Side-chain requirements for a nanobody against a bacterial DUF1883 protein

The chosen site on this bacterial DUF1883 domain-containing protein poses a mixed chemical problem. An exposed strand edge lies beside glycine-rich loops, so a binder must accommodate bare backbone, aromatic rings and positive charge within one patch.

Target sequence: MRKSTMNFLHSQFDGGTDSIAEITLDSQANVMLLDETNFRSYQRGSTFRYIGGWAKQSPVRLSPSHHGHWHIVVDLGGYSGQVRAGIRVFQHN

Starting nanobody sequence: QVQLQESGGGLVQAGDSLRLSCAASGRTDNIYSMGWFRQAPGKEREFVAGIWWDDGSTHYADFVKGRFTISRDNVKNTVYLQMNSLKPEDTAVYYCAANVVRRDGPGNEYTRYWGQGTQVTVSS

Backbone model:
Amino acid sequence: MRKSTMNFLHSQFDGGTDSIAEITLDSQANVMLLDETNFRSYQRGSTFRYIGGWAKQSPVRLSPSHHGHWHIVVDLGGYSGQVRAGIRVFQHN
Amino acid sequence: QVQLQESGGGLVQAGDSLRLSCAASGRTDNIYSMGWFRQAPGKEREFVAGIWWDDGSTHYADFVKGRFTISRDNVKNTVYLQMNSLKPEDTAVYYCAANVVRRDGPGNEYTRYWGQGTQVTVSS
């Protein structure tokens, strides 16, 4: 299975519902949190589940739905193009 | 399920135009976006153009350079690719894709459906 030729931003972290991923955008983009299984499905082009979606405003803040290993993906909804973003992860104890 | 049917491919000469069509049928009420990809022999499938179904916003691959235009008829759930100033390098199988997004618990589910492809051949 092959990905689009577009660049996308990808970061990863371990966390759960007490974690906040903050994404700052310079233009509208698709911002997703995916667990490990769904990130692999995203890479394959299979059906995948995610938290987030198309963002018109910055910053975007997303939290995982459960504890695990999580992937942050910023792309253009699976279409080619350049994406620029800052990504930070905060843990709340 | 969504089914996609492409049409409009063929053999043309360099400089000619072609218009591709792709009609979506089945469970089309959650279409998020539709678009076109292409694959030449020995190359990876690559994005060409896309259109968001909500507002009709479009996005193009850099190599398009204004030669192709994507458009839609959202009543017919059909997307078109107007291809002008065709070059031999545009020879490929062109695939329609439909992206469906549904709410799934606290998040969303994304599924991409593909058509069977339509051959475009541009002779020099």

Positions are counted sequentially along each chain, without antibody numbering. All structures and binding outcomes here are computed, and none has been measured. Mutations are always in the binder, and each mutant is compared with the parent sequence, the best design up to that point.

Initially, binder CDR3 pairs with the target strand at F48 and Y50, while CDR1, CDR2 and framework residues gather around target Y79.

Mutant 1. The mutations are Y to D at position 32, N to D at 108 and E to V at 109. Y32 grazes target N30 and W54, N108 hydrogen-bonds to target Y50 and G52, and E109 forms a salt bridge with target R49. The set is predicted to be severely damaging. No reliable pose emerges, and the lost salt bridge is one possible cause.

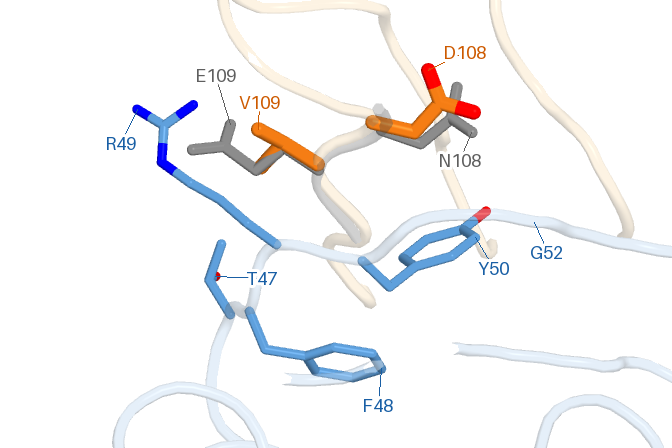
N to D at 108 and E to V at 109, with old side chains gray, new ones orange and target T47, F48, R49, Y50 and G52 blue. Only one of the repeated predictions is pictured each time, with dashes for its possible hydrogen bonds; the text goes by what most predictions agree on, which may be fewer bonds.

Mutant 2. S to D at position 33, G to H at 35 and G to D at 107 replace a hydrogen-bond partner of target Y79 and glycines that brush target Y79 and Y50/I51, respectively. The mutant comes out far behind in the prediction, without a credible complex. Crowding or charge beside Y79 may contribute.

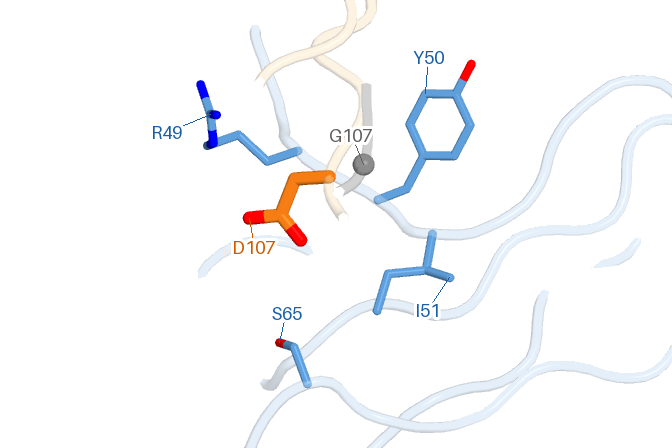
G to D at 107, with target R49, Y50 and I51.

Mutant 3. This combines Y to D at position 32, R to L at 102 and Y to Q at 110. Y32 lies at the fringe, R102 has no stable contact, and Y110 pairs with the backbone of target F48 while packing against F48 and Y50. The combination is predicted to be tolerated. Q110 loses Y50 but retains both F48 interactions, which may explain the tolerance.

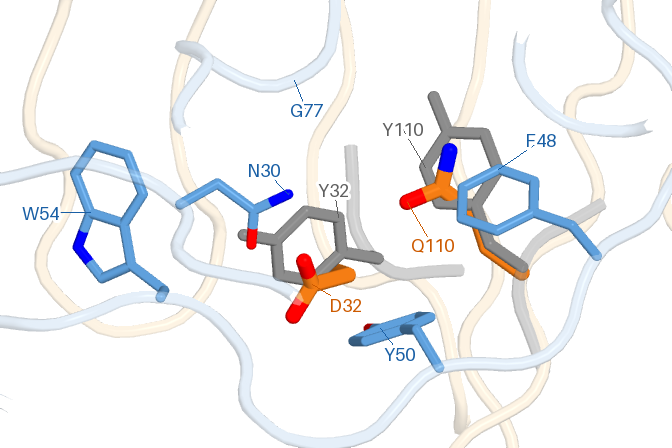
Y to Q at 110 and Y to D at 32, with target N30, F48, Y50 and W54.

Mutant 4. N to L at position 99, D to K at 104 and G to S at 107 affect a hydrogen bond to target Y79, a salt bridge to target R49 and a light touch on target Y50 and I51. By the model, this mutant is much less likely to bind. Its placement is uncertain, though K104 plausibly repels R49.

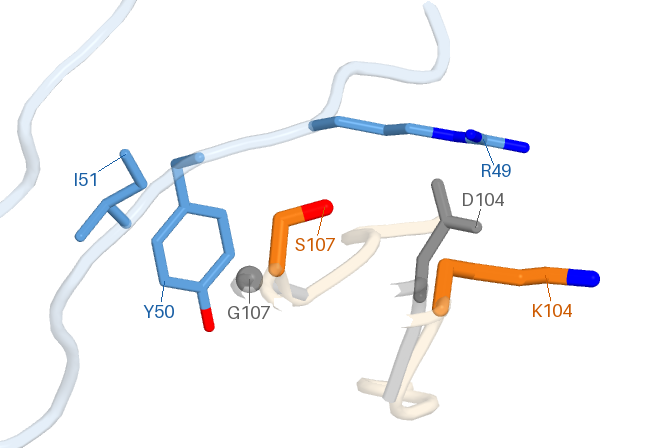
D to K at 104 and G to S at 107, with target R49, Y50 and I51.

Mutant 5. The mutations are G to Y at position 107, E to G at 109 and T to N at 111. G107 skims the target strand, E109 pairs with target R49, and T111 hydrogen-bonds to target T47. Predicted binding diminishes sharply, leaving no dependable pose. Glycine removes the salt bridge and may also loosen the paired strand.

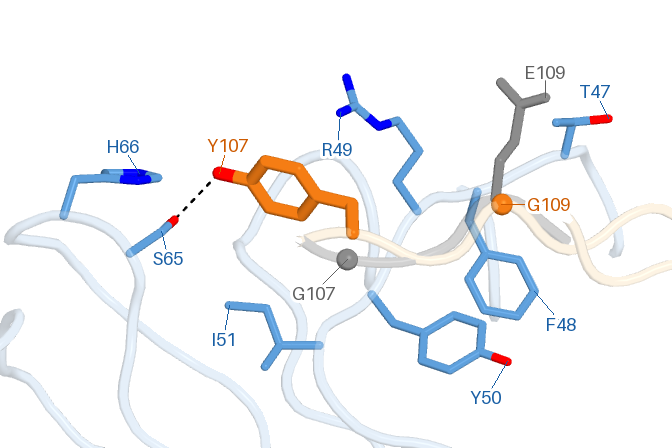
G to Y at 107 and E to G at 109, with target T47, R49, Y50 and I51.

Mutant 6. G to N at position 50, Y to L at 110 and T to L at 111 alter residues that graze target Y79, pack on target F48 and Y50, and hydrogen-bond to target T47. The prediction is heavily damaging, with no trustworthy complex. Leucine cannot replace the threonine hydroxyl, but the cause remains unresolved.

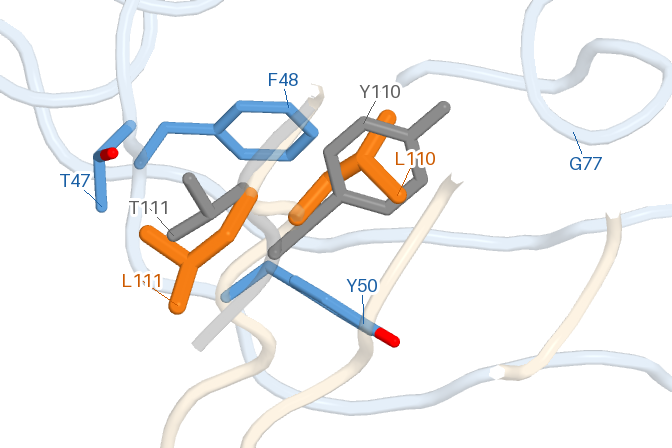
Y to L at 110 and T to L at 111, laid onto the earlier pose with target T47, F48 and Y50.

Mutant 7. Y to D at peripheral position 32 accompanies D to S at 104 and E to V at 109, which replace both salt-bridge partners of target R49. The mutant comes out behind in the prediction. S104 hydrogen-bonds to R49 and V109 packs against it, but neither offsets its charge, a likely cost.

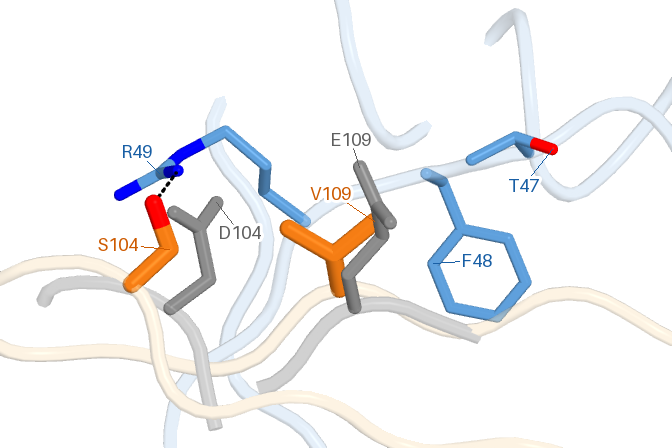
E to V at 109 and D to S at 104, with target T47, F48 and R49.

Mutant 8. The mutations are Y to S at position 32, D to F at 104 and G to L at 107. D104 pairs with target R49, whereas Y32 and G107 make only glancing contacts. The set is predicted to boost binding and becomes the parent sequence. F104 lies against R49, L107 packs on target Y50 and I51, and binder R112 gains a hydrogen bond to the target G78 backbone. Added nonpolar contact probably outweighs one lost salt bridge while E109 keeps the other, although no single mutation can be credited.

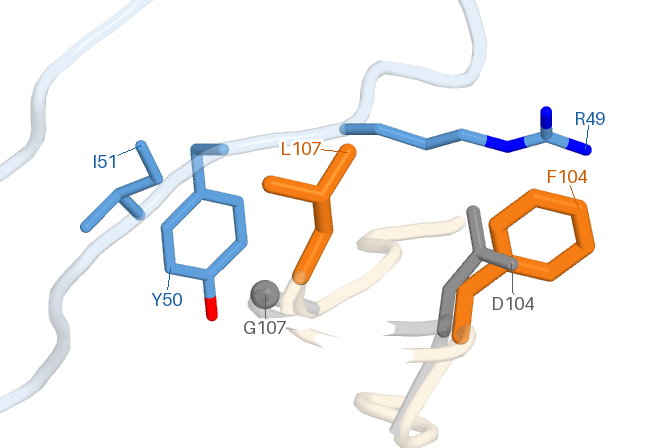
G to L at 107 and D to F at 104, with target R49, Y50 and I51.

Mutant 9. S to P at position 33, N to I at 108 and R to N at 112 replace a residue now brushing target G77, a partner of target Y50 and G52, and the donor to target G78. Modelled binding falls steeply, and no convincing pose remains. Lost hydrogen bonds or proline's backbone constraint could be responsible.

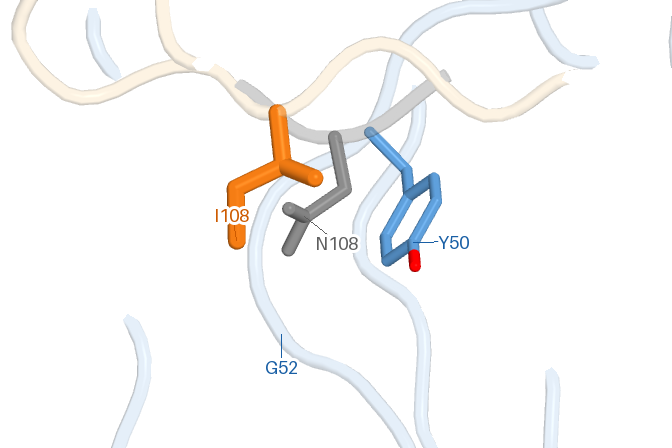
N to I at 108, with target Y50 and G52.

Mutant 10. W to R at position 52 replaces a ring that packs on target W54, G77 and Y79. It is predicted to be advantageous and is carried forward. R52 still contacts W54 and Y79, adding a backbone hydrogen bond to Y79, and binder D54 gains a salt bridge with target K56. Arginine's flat, charged tip may suit the aromatic rings while letting CDR2 settle closer to K56.

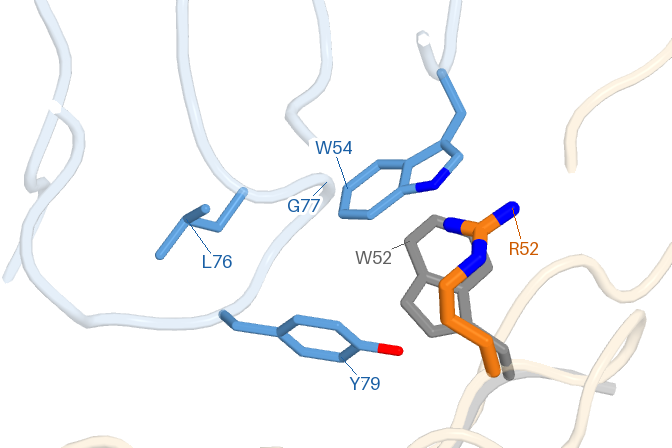
W to R at 52, with target W54, G77 and Y79.

Mutant 11. This combines R to H at position 52, N to S at 99 and Y to I at 110, whose parent residues contact target W54 and Y79, G77, and F48, respectively. The model makes it far less likely to bind. I110 preserves strand pairing, but H52 loses Y79 and S99 only skims G77 and Y79, suggesting a weaker hold on that loop.

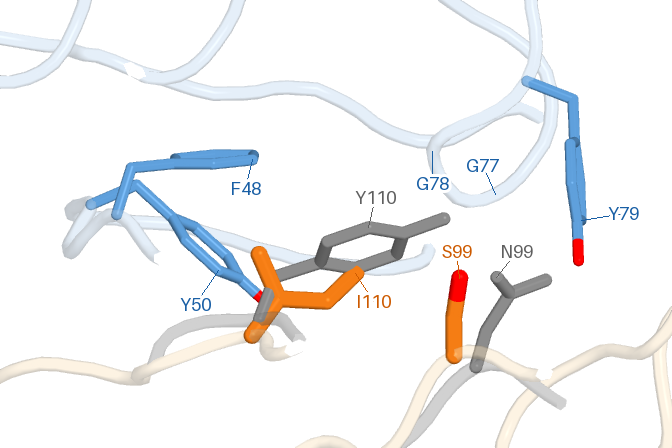
Y to I at 110 and N to S at 99, with target F48, Y50, G77 and Y79.

Mutant 12. N to W at position 108 changes a residue that pairs with and packs on target Y50 and hydrogen-bonds to target G52. The mutation is predicted to be tolerated, and the parent sequence stays. W108 loses the G52 bond but keeps both Y50 interactions, so the G52 bond appears dispensable.

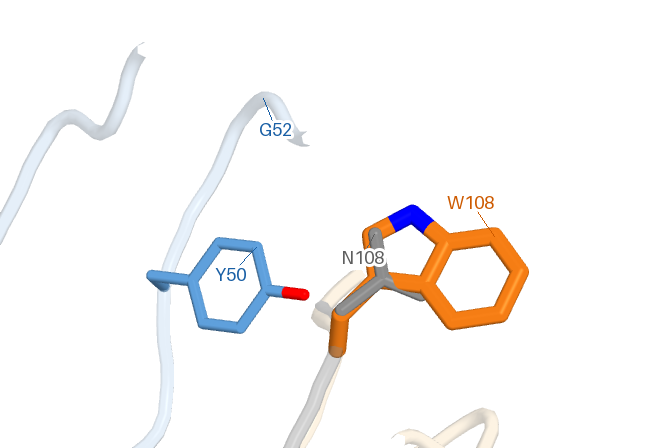
N to W at 108, with target Y50 and G52.

Mutant 13. R to S at position 52, L to I at 107 and R to E at 112 affect contacts with target W54 and Y79, Y50 and I51, and G78. Predicted binding diminishes. The pose shifts: S52 disengages, I107 moves to target R49, E112 meets target R2, and the bridge to target K56 disappears. These losses probably act together.

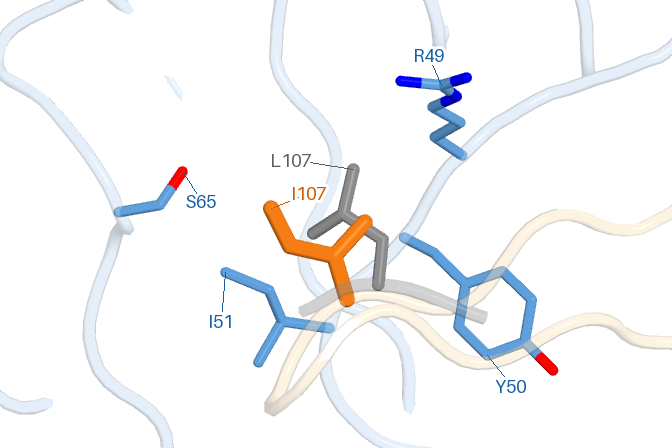
L to I at 107, with target R49, Y50 and I51.

Mutant 14. Y to W at position 110 enlarges the ring that packs on target F48. The prediction is essentially unchanged, and the parent sequence is retained. W110 makes the same backbone and packing contacts, so its extra surface seems to go unused.

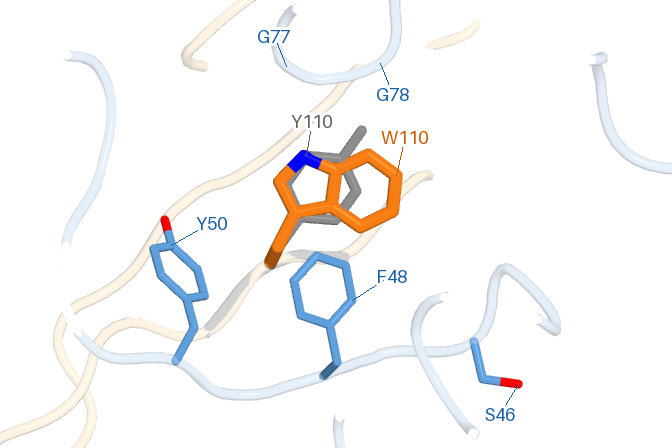
Y to W at 110, with target F48, Y50 and G77.

Mutant 15. The mutations are G to P at position 50, N to I at 99 and Y to W at 110. G50 grazes target Y79, N99 hydrogen-bonds to target G77, and Y110 rests on target F48. This mutant comes out ahead in the prediction and becomes the parent sequence. P50, I99 and binder F37 pack around Y79, while W110 adds target Y50 and G77, hydrogen-bonding to the G77 backbone. Because W110 alone is neutral, the gain probably requires the more nonpolar Y79 pocket, perhaps with tryptophan taking over asparagine's bond.

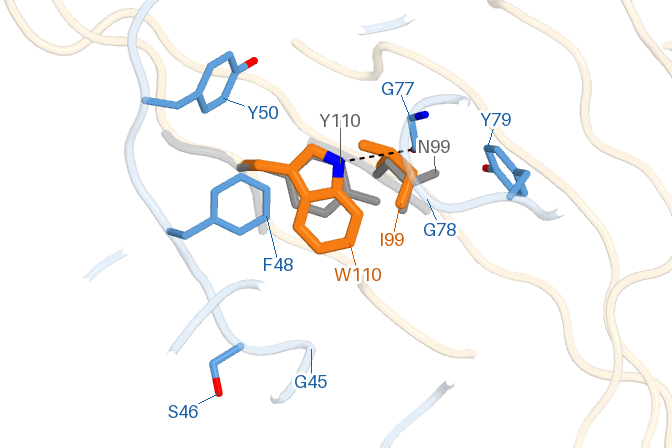
Y to W at 110 and N to I at 99, with target F48, Y50, G77 and Y79.

Mutant 16. R to N at position 52 shortens a side chain that now packs only on target W54. The change is predicted to be damaging. N52 has no lasting contact, presumably because it cannot reach the ring.

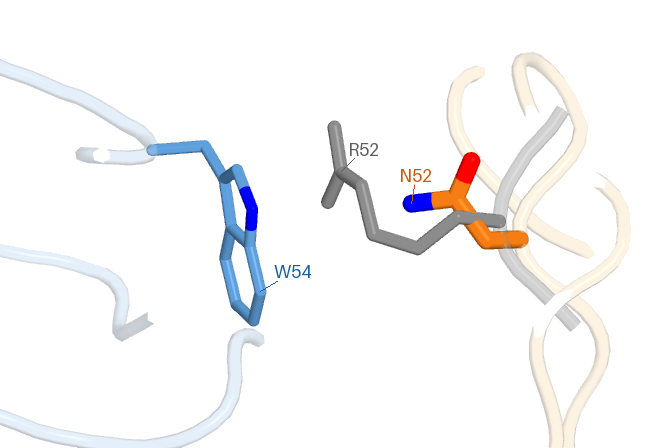
R to N at 52, with target W54.

Mutant 17. L to W at position 107 enlarges the residue covering target Y50 and I51. The model treats this as neutral, and leucine stays. W107 also reaches target R49 and W70, but the contacts do not explain why this brings no gain.

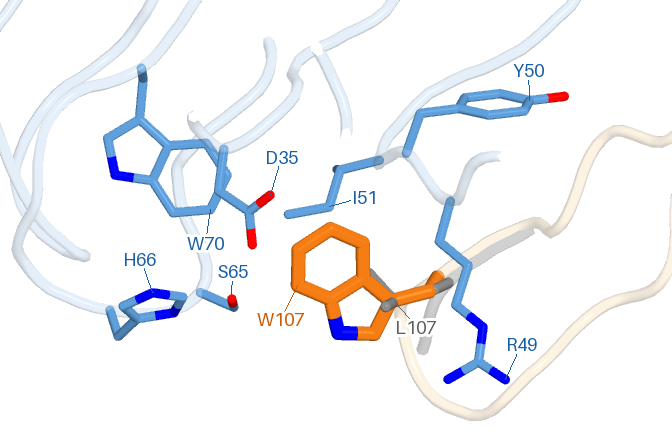
L to W at 107, with target R49, Y50, I51 and W70.

Mutant 18. R to M at position 52, E to Q at 109 and W to M at 110 replace partners of target W54, of R49, and of F48, Y50 and G77. The mutant falls far behind in the prediction. M52 keeps W54, but Q109 offers R49 a hydrogen bond without charge, M110 holds only F48, and the bridge to target K56 is lost. The penalty is probably cumulative.

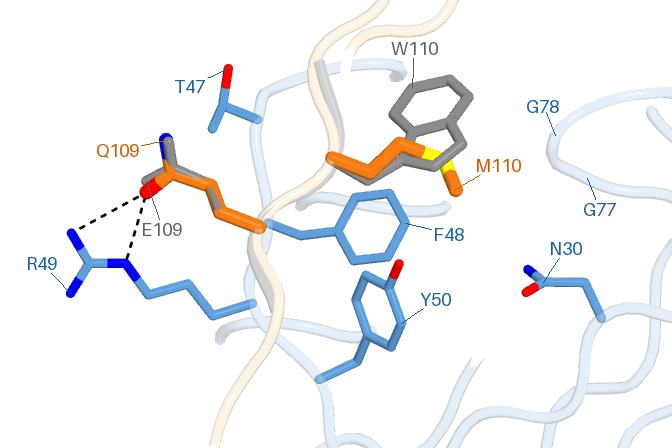
W to M at 110 and E to Q at 109, with target R49, F48, Y50 and G77.

The best design is mutant 15, which incorporates mutants 8 and 10. It has a confidently modelled interface and is predicted to bind far better than the starting nanobody.

Final sequence: QVQLQESGGGLVQAGDSLRLSCAASGRTDNISSMGWFRQAPGKEREFVAPIRWDDGSTHYADFVKGRFTISRDNVKNTVYLQMNSLKPEDTAVYYCAAIVVRRFGPLNEWTRYWGQGTQVTVSS

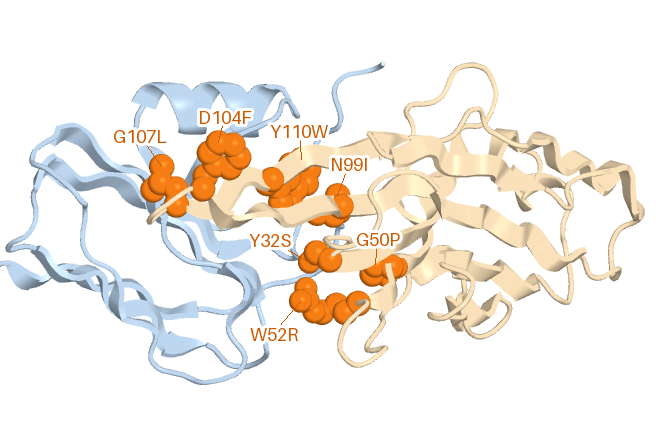
The final complex, with the target pale blue, the binder pale orange and side chains that differ from the start as orange spheres.

The predictions favor a binder that pairs with the target strand and encloses target Y79. Binder positions 108 and 110 supply the backbone pairing and accept some side-chain variation. Binder F37, F47, P50 and I99 give Y79 nonpolar walls, with S33 providing a hydrogen bond, and in that setting W110 links the strand to target G77.

Along the strand, the model favors a sizeable hydrophobic residue at binder 107, leucine or tryptophan, over target Y50 and I51, and binder F104 with acidic E109 around target R49. Binder R52 covers target W54, binder D54 and D55 meet target K56, and binder T111 and R112 hydrogen-bond to target T47 and G78.

The best-supported thing to avoid is a short side chain at binder 52. Removing the charge at 109, placing lysine at 104 and replacing T111 or R112 also accompany predicted losses, though only in combined mutants. Extra bulk alone at 107, 108 or 110 brings no predicted benefit.